# Fitting a minibinder to a DUF6985 protein

The target is a DUF6985 domain-containing protein from Gammaproteobacteria. Its binding site spans several strands and nearby loops, mixing hydrophobic patches with charged side chains, many of them acidic.

Target sequence: MELIRNLDDANMGEVYWRLYRRYISLFIENEADDAYAWRCARALDELDDAVIERLCAASLRYRAARLERLGESAEEVAPARGVLERIEPGELIVPDPEQGDEAVIHLSLNCEWDREHGMEWIVRGGEVLYVGPFHGEDPWRDFTVKEPWNYA

The starting minibinder has 85 residues and meets the site through helix 1, helix 4 and its loops.

Starting sequence: MSSENIPPENKEEIERLEELLEAMLEQREYQRETGDYGSGSEVLENTTLEDVLANPDPESLLPGFNYPQLGELIFAARAKIRELQ

Predicted complex (target, then binder):
């Protein structure tokens, strides 16, 4: 199974995501080279279960907050990993590197509870930094002060 | 690999898909440049590539998709083009 495939001249390609057992879109920003793209793709491939559980729990907090704002009751999702069935993975975004060769997992996704905004996941160094509506967050910014829309 | 390898019956469909793909990439670039990543339309919720192509003016739908939705459509369009070749 080739991790990255079909890379083209527009910096678009496809990356295999083991969690979902399928290829998703890959986008590589202008200053990121192929070696850095491979490091980010490998970080996605190597996501461990503890990080995945934290991503799922945060996604459920996003879901709960969105449904509450809409005045809707939430069907229980247990275990938290069951939320993956309500998420459609979209794209791994490989940013221009800003911290040496440190990999980042930056994902755009769709989700059942907020089709209008979608969802964004950012993970660096095994830390879940952002889970929330897709805003095009800078993956290199400081996430220690959480905005109300960051459910990480 | 030359364009002569494309089955003649698929050439028009591939051209339509390539035009749509170009427009989707331009819309995505606009979203990245402006920081306006869109709000998906409720009408376009769950819209597939096939639904977009069935529209008489597929490019008119593109501003209604958010960034993640366009990503899914771009993936599907690229895959379909490869399938037809």
């Amino acid at each position: 199974m080739e991790l990255i495939r079909n890379l083209d001249d527009a910096n678009m390609g496809e990356v295999y995501w083991r969690l979902y057992r399928r290829y998703i879109s890959l986008f590589i920003e202008n200053e990121a080279d192929d070696a850095y793209a491979w490091r980010c793709a490998r970080a996605l491939d190597e996501l461990d279960d503890a990080v995945i559980e934290r991503l799922c729990a945060a996604s459920l907090r996003y879901r709960a907050a969105r449904l509450e704002r809409l005045g809707e009751s939430a069907e229980e999702v247990a275990p938290a990993r069951g939320v993956l069935e309500r998420i459609e993975p979209g794209e791994l975004i490989v940013p221009d590197p800003e911290q040496g060769d440190e990999a980042v997992i930056h994902l755009s996704l769709n989700c059942e509870w907020d089709r209008e905004h979608g969802m964004e996941w950012i993970v660096r160094g095994g830390e879940v930094l952002y889970v929330g509506p897709f805003h095009g967050e800078d993956p290199w910014r400081d996430f220690t002060v959480k905005e109300p829309w960051n459910y990480a | 690999m030359s364009s002569e390898n494309i089955p003649p019956e698929n050439k028009e469909e591939i051209e339509r898909l390539e035009e749509l793909l170009e427009a989707m990439l331009e819309q995505r670039e606009y979203q990245r440049e402006t920081g306006d990543y869109g709000s998906g339309s409720e009408v376009l919720e769950n819209t597939t590539l096939e639904d977009v192509l069935a529209n008489p003016d597929p490019e008119s739908l593109l501003p209604g998709f958010n960034y993640p939705q366009l990503g899914e459509l771009i993936f599907a369009a690229r895959a379909k083009i490869r399938e037809l070749q």

Every effect on binding described here, like every structure, is computed rather than measured. Each candidate adds mutations to the parent, the best binder so far, and is compared with it.

## Candidate 1: Q69D, F75M, R78Y

All three mutations fall in helix 4. Q69 grazes target N110 and R115, while F75 rests on target E14, Y23, I24 and S25. R78 forms salt bridges with target D8 and E14 and hydrogen-bonds to the target's N6 backbone.

The modelled interaction gets much weaker, and no reliable pose emerges. Losing an aromatic ring and a well-paired positive charge together may be too costly.

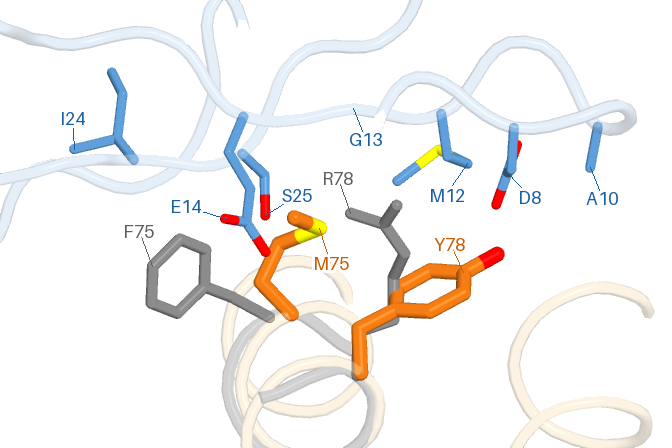
F75M and R78Y laid onto the parent's pose near target D8, E14 and I24, with old side chains gray, new ones orange and target residues blue. In every panel, a dashed line is a polar contact in that particular model; the discussion ignores those that don't recur across predictions.

## Candidate 2: R78K, R82K

Two helix 4 arginines become lysines. Both R78 and R82 pair with target E14, and R78 also reaches target D8.

The result is a weaker modelled interaction. K78 only brushes target D8 and M12, and K82 remains near the target's positive R5 without a salt bridge. Charge alone seems insufficient: arginine's longer reach and forked hydrogen-bonding tip probably matter.

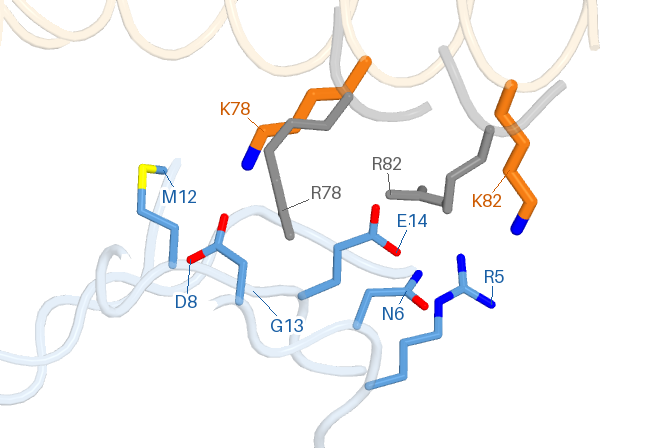
R78K and R82K beside target R5, D8 and E14.

## Candidate 3: R28S, E72V, F75L

In helix 1, R28 forms a salt bridge with target E91. In helix 4, E72 lightly touches target E88 and N110, and F75 covers the target strand around I24.

The modelled interaction weakens sharply, leaving the binder's placement uncertain. Leucine may be a poor substitute for the flat ring, though the three effects cannot be separated.

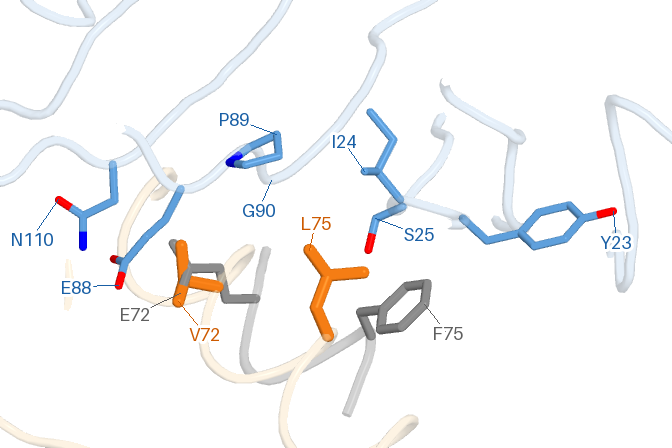
F75L and E72V with target Y23, I24, E88 and N110.

## Candidate 4: Y67L, P68Y

These neighbours begin helix 4. Y67 lies against target S108 and F134, and P68 against target L109 and F134.

Replacing them makes the modelled interaction much weaker. L67 keeps only target F134, while Y68 turns to target E88, G90 and N110. Its new hydrogen bond to that glutamate apparently cannot make up for the original close fit.

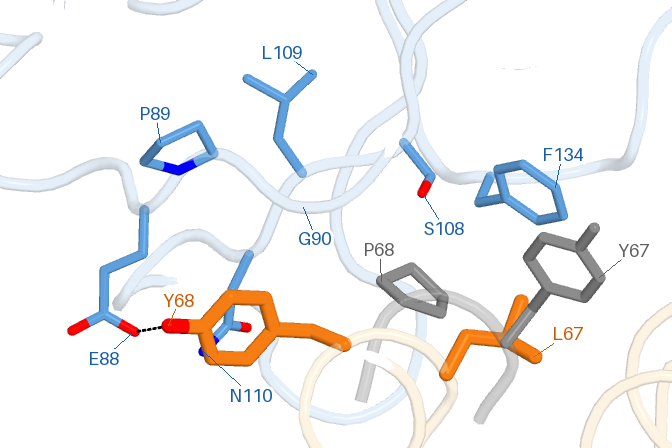
P68Y and Y67L among target E88, S108, L109 and F134.

## Candidate 5: P68G, R78L, R82K

P68 sits on target L109 and F134. Farther along helix 4, R78 and R82 share target E14.

This candidate has a far weaker modelled interaction and no dependable pose. Glycine gives up proline's rigidity and leucine cannot form salt bridges, so the helix may lose its hold at both ends.

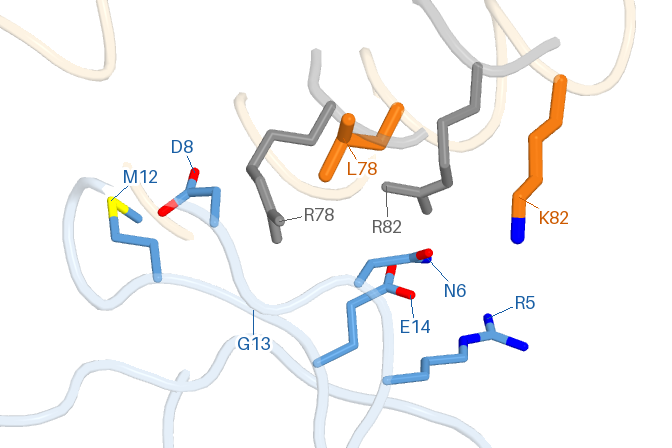
R78L and R82K near target N6, D8 and E14.

## Candidate 6: N46D, R82L

Binder loop residue N46 has no lasting target contact. R82 touches target N6 and pairs with target E14, but also lies near target R5.

The modelled interaction is essentially unchanged, and the parent stays. D46 skims target R115, and L82 skims target N6. R82 looks dispensable, perhaps because repulsion offsets its salt bridge. That points toward R78 as the more sensitive arginine in candidate 2.

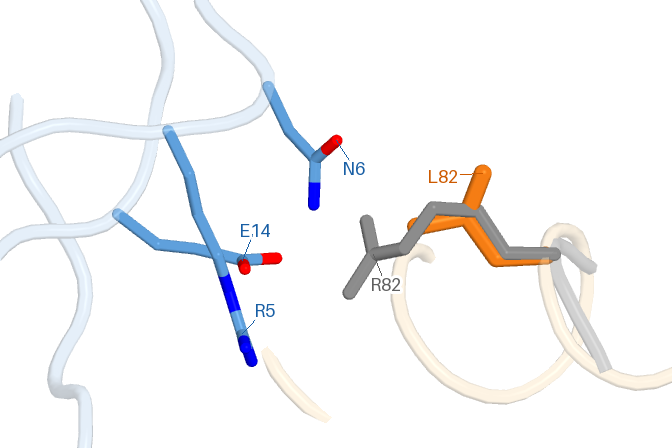
R82L with target R5, N6 and E14.

## Candidate 7: R28K, E72R, R78K

Lysines replace R28, the partner of target E91, and R78, the partner of target D8 and E14. E72R reverses a charge near target E88.

The modelled interaction becomes much weaker, with no trustworthy pose to inspect. R78K is again a suspect, although the other mutations may contribute.

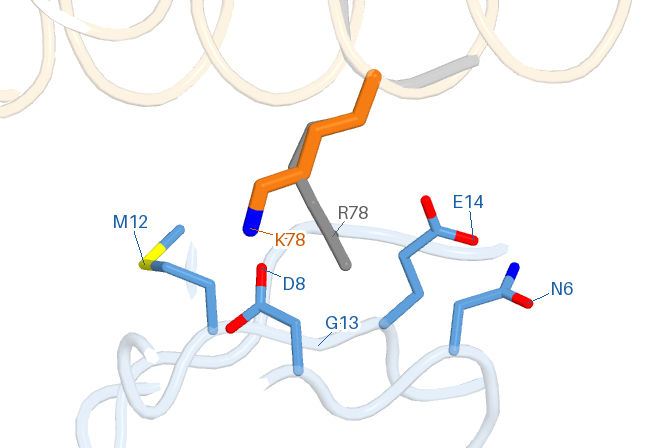
R78K laid onto the parent's pose beside target N6, D8 and E14.

## Candidate 8: S39I, S41E

Both serines sit in a binder loop. S39 just reaches target E116 and H117, while S41 has no regular partner.

The modelled interaction gets much stronger, and this candidate becomes the parent. I39 settles against target E116, plausibly because even glutamate offers a carbon stretch for a hydrophobic side chain to cover. E41 makes no persistent target contact, so any contribution from it may be indirect.

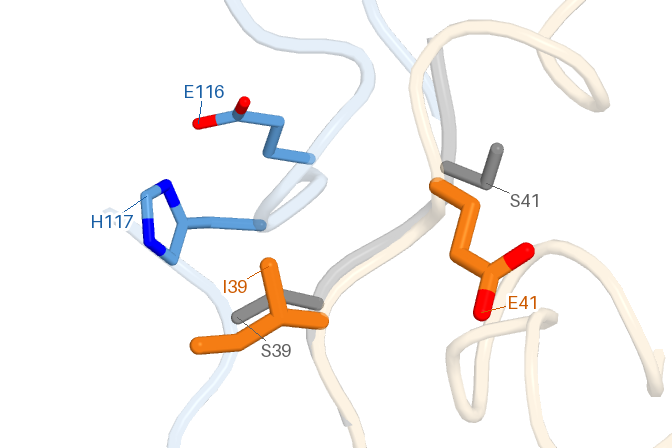
S39I and S41E with target E116 and H117.

## Candidate 9: G71S, E72N

In this parent's helix 4, G71 grazes target S25. E72 hydrogen-bonds to target N110 but lies against another negative charge, target E88.

Together the mutations strengthen the modelled interaction, and both carry forward. S71 hydrogen-bonds to target E91, while neutral N72 rests lightly near target E88. The added bond and the relief of repulsion could each help on this acidic surface.

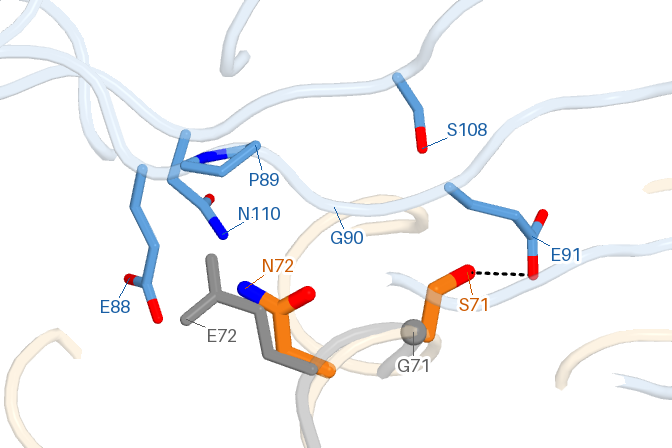
E72N and G71S facing target E88, E91 and N110.

## Candidate 10: R28Q, F75R

R28 now lies on target M12 and F27 as well as pairing with target E91. F75 still covers target E14, Y23, I24 and S25.

Here the modelled interaction weakens. Q28 keeps only faint contacts. R75 touches target I24 and hydrogen-bonds to the target's S25 and G90 backbone, but those bonds may not repay the loss of broad aromatic packing.

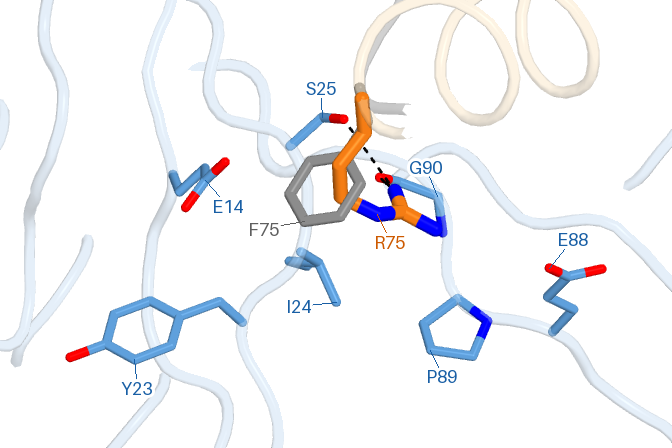
F75R among target Y23, I24, S25 and G90.

## Candidate 11: R32N, I39H

R32, in helix 1, leans on target F27 and forms a salt bridge with target E29. Loop residue I39 contacts target E116.

The modelled interaction comes out weaker. N32 hardly reaches target F27 and loses the salt bridge, while H39 stays on target E116. The shorter side chain at 32 is a plausible cause, though polar histidine may also fit less well than isoleucine.

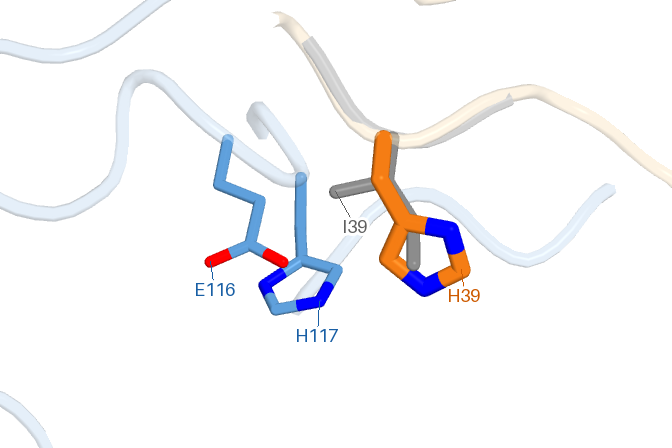
I39H beside target E116 and H117.

## Candidate 12: S71R, N72Y, F75Q

Along helix 4, S71 bonds to target E91, N72 brushes the target strand around P89, and F75 covers the one around I24.

A large weakening of the modelled interaction follows, and the binder finds no convincing placement. Two bulky replacements may crowd the strands, while glutamine removes hydrophobic surface.

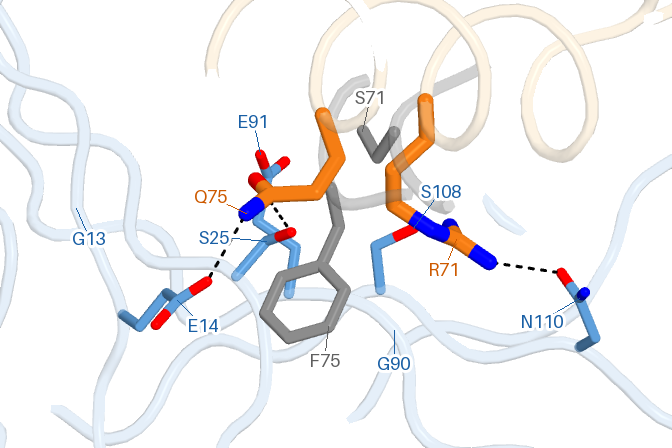
S71R and F75Q near target E14, S25 and E91.

## Candidate 13: R28Q, G40A, E45Y

R28 contacts target M12, F27 and E91. Among the binder's loop residues, G40 shares a backbone hydrogen bond with target E116, and E45 lies against target R115.

The modelled interaction grows stronger, making this the new parent. A40 keeps the backbone bond and adds packing, Y45 spans target R115 and E116, and binder N46 gains a hydrogen bond to target R115. Q28 loses its salt bridge, but binder L25 returns to target M12. Fuller coverage of the target loop probably outweighs that loss. Since R28Q is tolerated here, F75R looks the likelier problem in candidate 10.

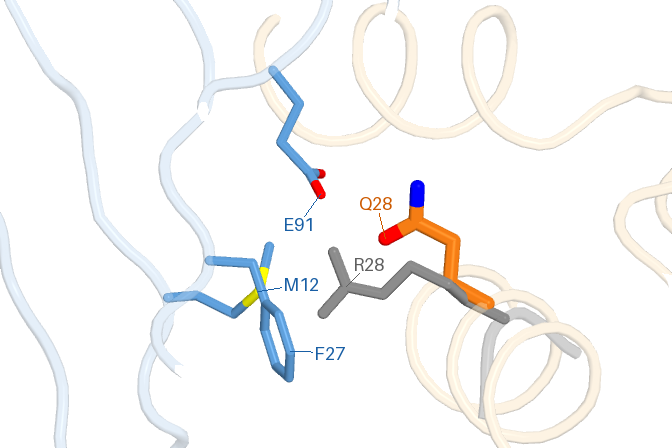
R28Q with target M12, F27 and E91.

## Candidate 14: R32K, Q69D

R32 rests on target F27, and Q69 in helix 4 has only a glancing contact with target N110.

This pair weakens the modelled interaction, even though K32 keeps its packing and D69 hydrogen-bonds to target N110. The cost may lie elsewhere: binder Y45 leaves target E116, and binder N72 loses a hydrogen bond to target E88.

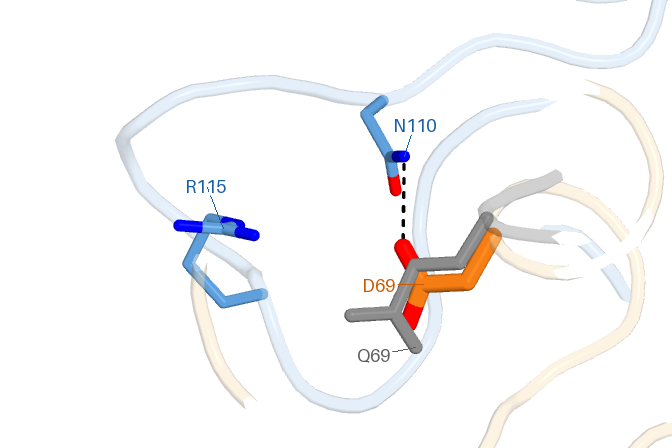
Q69D near target N110 and R115.

## Candidate 15: R32L, P68S, R78Y

R32 touches target F27, P68 fits against target S108, L109 and F134, and R78 bridges target D8 and E14.

The modelled interaction is far weaker. L32 retains its contact, but S68 loses target F134, and Y78 offers just a hydrogen bond to target D8. The two helix 4 losses are the likeliest explanation.

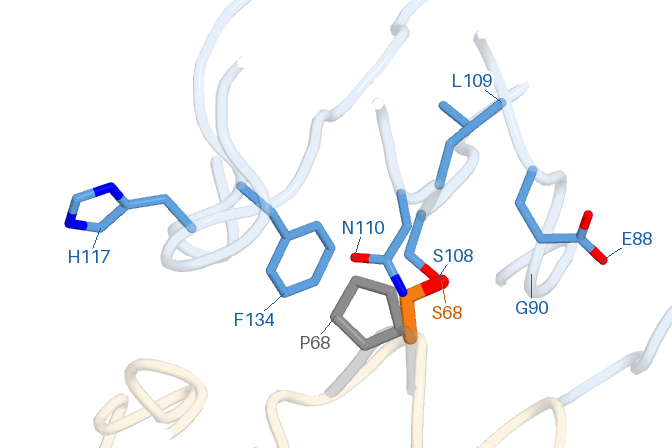
P68S among target S108, L109 and F134.

## Candidate 16: R32A, F75A

Alanine trims two large side chains: R32, on target F27, and F75, on target E14, Y23 and I24.

The modelled interaction weakens greatly. A32 loses touch with the target, A75 only skims target S25, and binder S71 and N72 lose their hydrogen bonds to the target's glutamates. The larger side chains may therefore also help position other contacts.

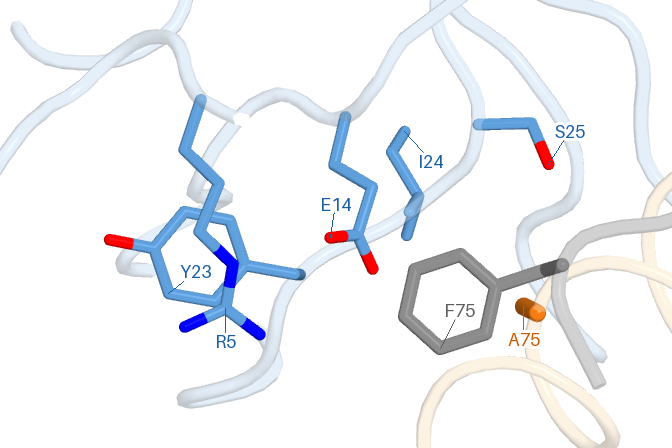
F75A with target E14, Y23, I24 and S25.

## Candidate 17: Y37W, Y67M

Loop residue Y37 lies along target F134, H135 and G136. Y67 touches target S108 and F134 and now hydrogen-bonds to target E91.

The swaps yield a weaker modelled interaction. W37 keeps its partners and adds a bond to the target's H135 backbone, whereas M67 retains only target F134. Losing the ring and hydroxyl at 67 seems the more probable cause.

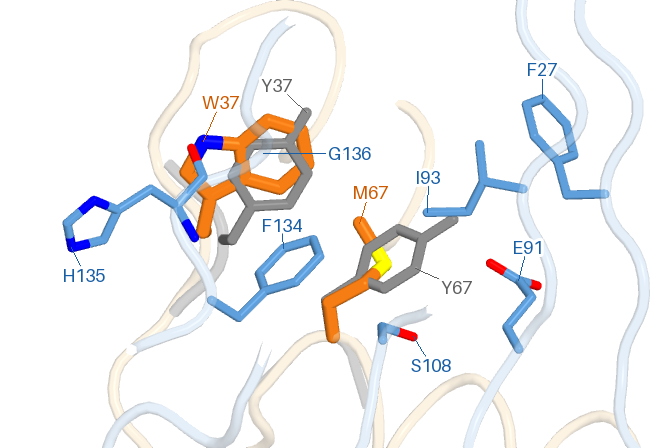
Y37W and Y67M around target E91, S108, F134 and H135.

## Candidate 18: Y45R, N72H, R78M

Y45 covers target R115 and E116, N72 bonds to target E88, and R78 pairs with target D8 and E14.

The modelled interaction ends up much weaker. R45 gains a salt bridge with target E116, and H72 lies against target E88, P89 and N110, but M78 merely rests on target E14. The new contacts apparently cannot replace the polar network of R78.

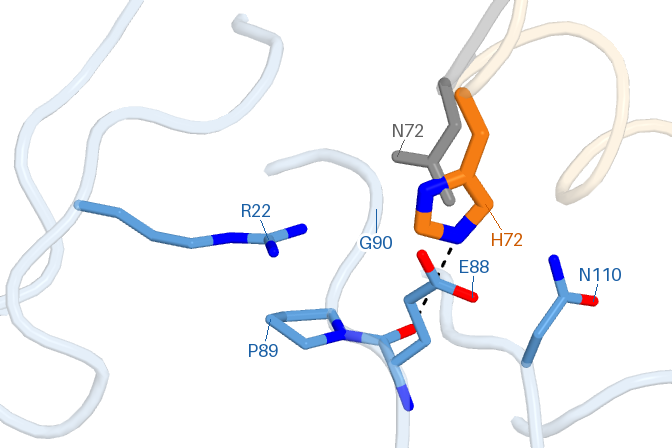
N72H beside target E88, P89 and N110.

## Candidate 19: Q28R, A40S, Y45E

Q28 lightly touches target M12 and E91, A40 holds the target's E116 backbone, and Y45 covers target R115 and E116. Two of the mutations restore starting residues.

The modelled interaction gets far weaker. R28 recovers its salt bridge with target E91, but S40 loses the backbone bond and E45 contacts only target R115. The loop contacts appear to be worth more than that bridge. This candidate differs from candidate 9 only by serine in place of glycine at 40, which suggests that serine fits poorly there.

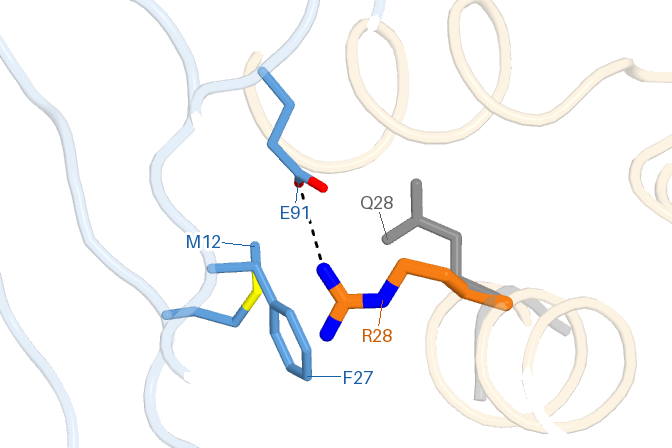
Q28R with target M12, F27 and E91.

## What this target wants from a binder

The best design is candidate 13, which carries R28Q, S39I, G40A, S41E, E45Y, G71S and E72N. Its modelled interaction is much stronger than the starting design's, and its interface is predicted with confidence.

Final sequence: MSSENIPPENKEEIERLEELLEAMLEQQEYQRETGDYGIAEEVLYNTTLEDVLANPDPESLLPGFNYPQLSNLIFAARAKIRELQ

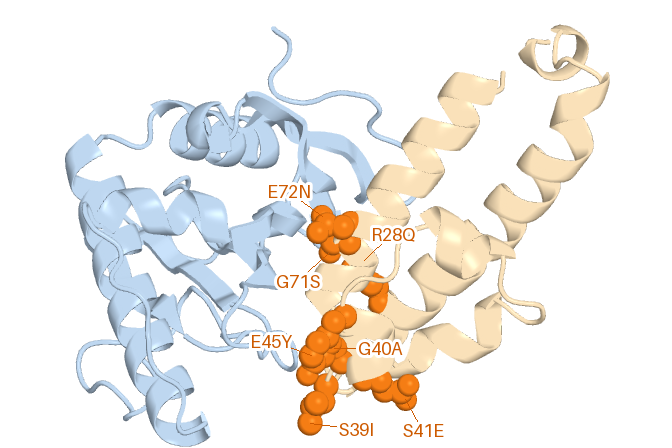
The final complex, with the target pale blue, the binder pale orange and side chains that differ from the start as orange spheres.

Because the mutations come in groups, the preferences at single positions are inferences. Along helix 4, the predictions favor tyrosine at 67 and proline at 68 against target S108 and F134, phenylalanine at 75 over target Y23 and I24, and arginine at 78 for target D8 and E14. Between them, small neutral hydrogen-bonding residues, serine at 71 and asparagine at 72, suit target E91 and E88.

Against target R115 and E116, the predictions favor packing from isoleucine at 39, alanine at 40 and tyrosine at 45, with the backbone bond at 40 intact. They also favor keeping binder R32 on target F27, while an aromatic residue at 37 covers the target loop around H135. Binder positions 28 and 82 appear more forgiving.

The predictions discourage removing the rings at 67, 68 and 75, replacing R78 even with lysine, crowding 71 and 72, or putting serine at 40. An extra hydrogen bond or salt bridge is not expected to help when it comes at the expense of these central contacts.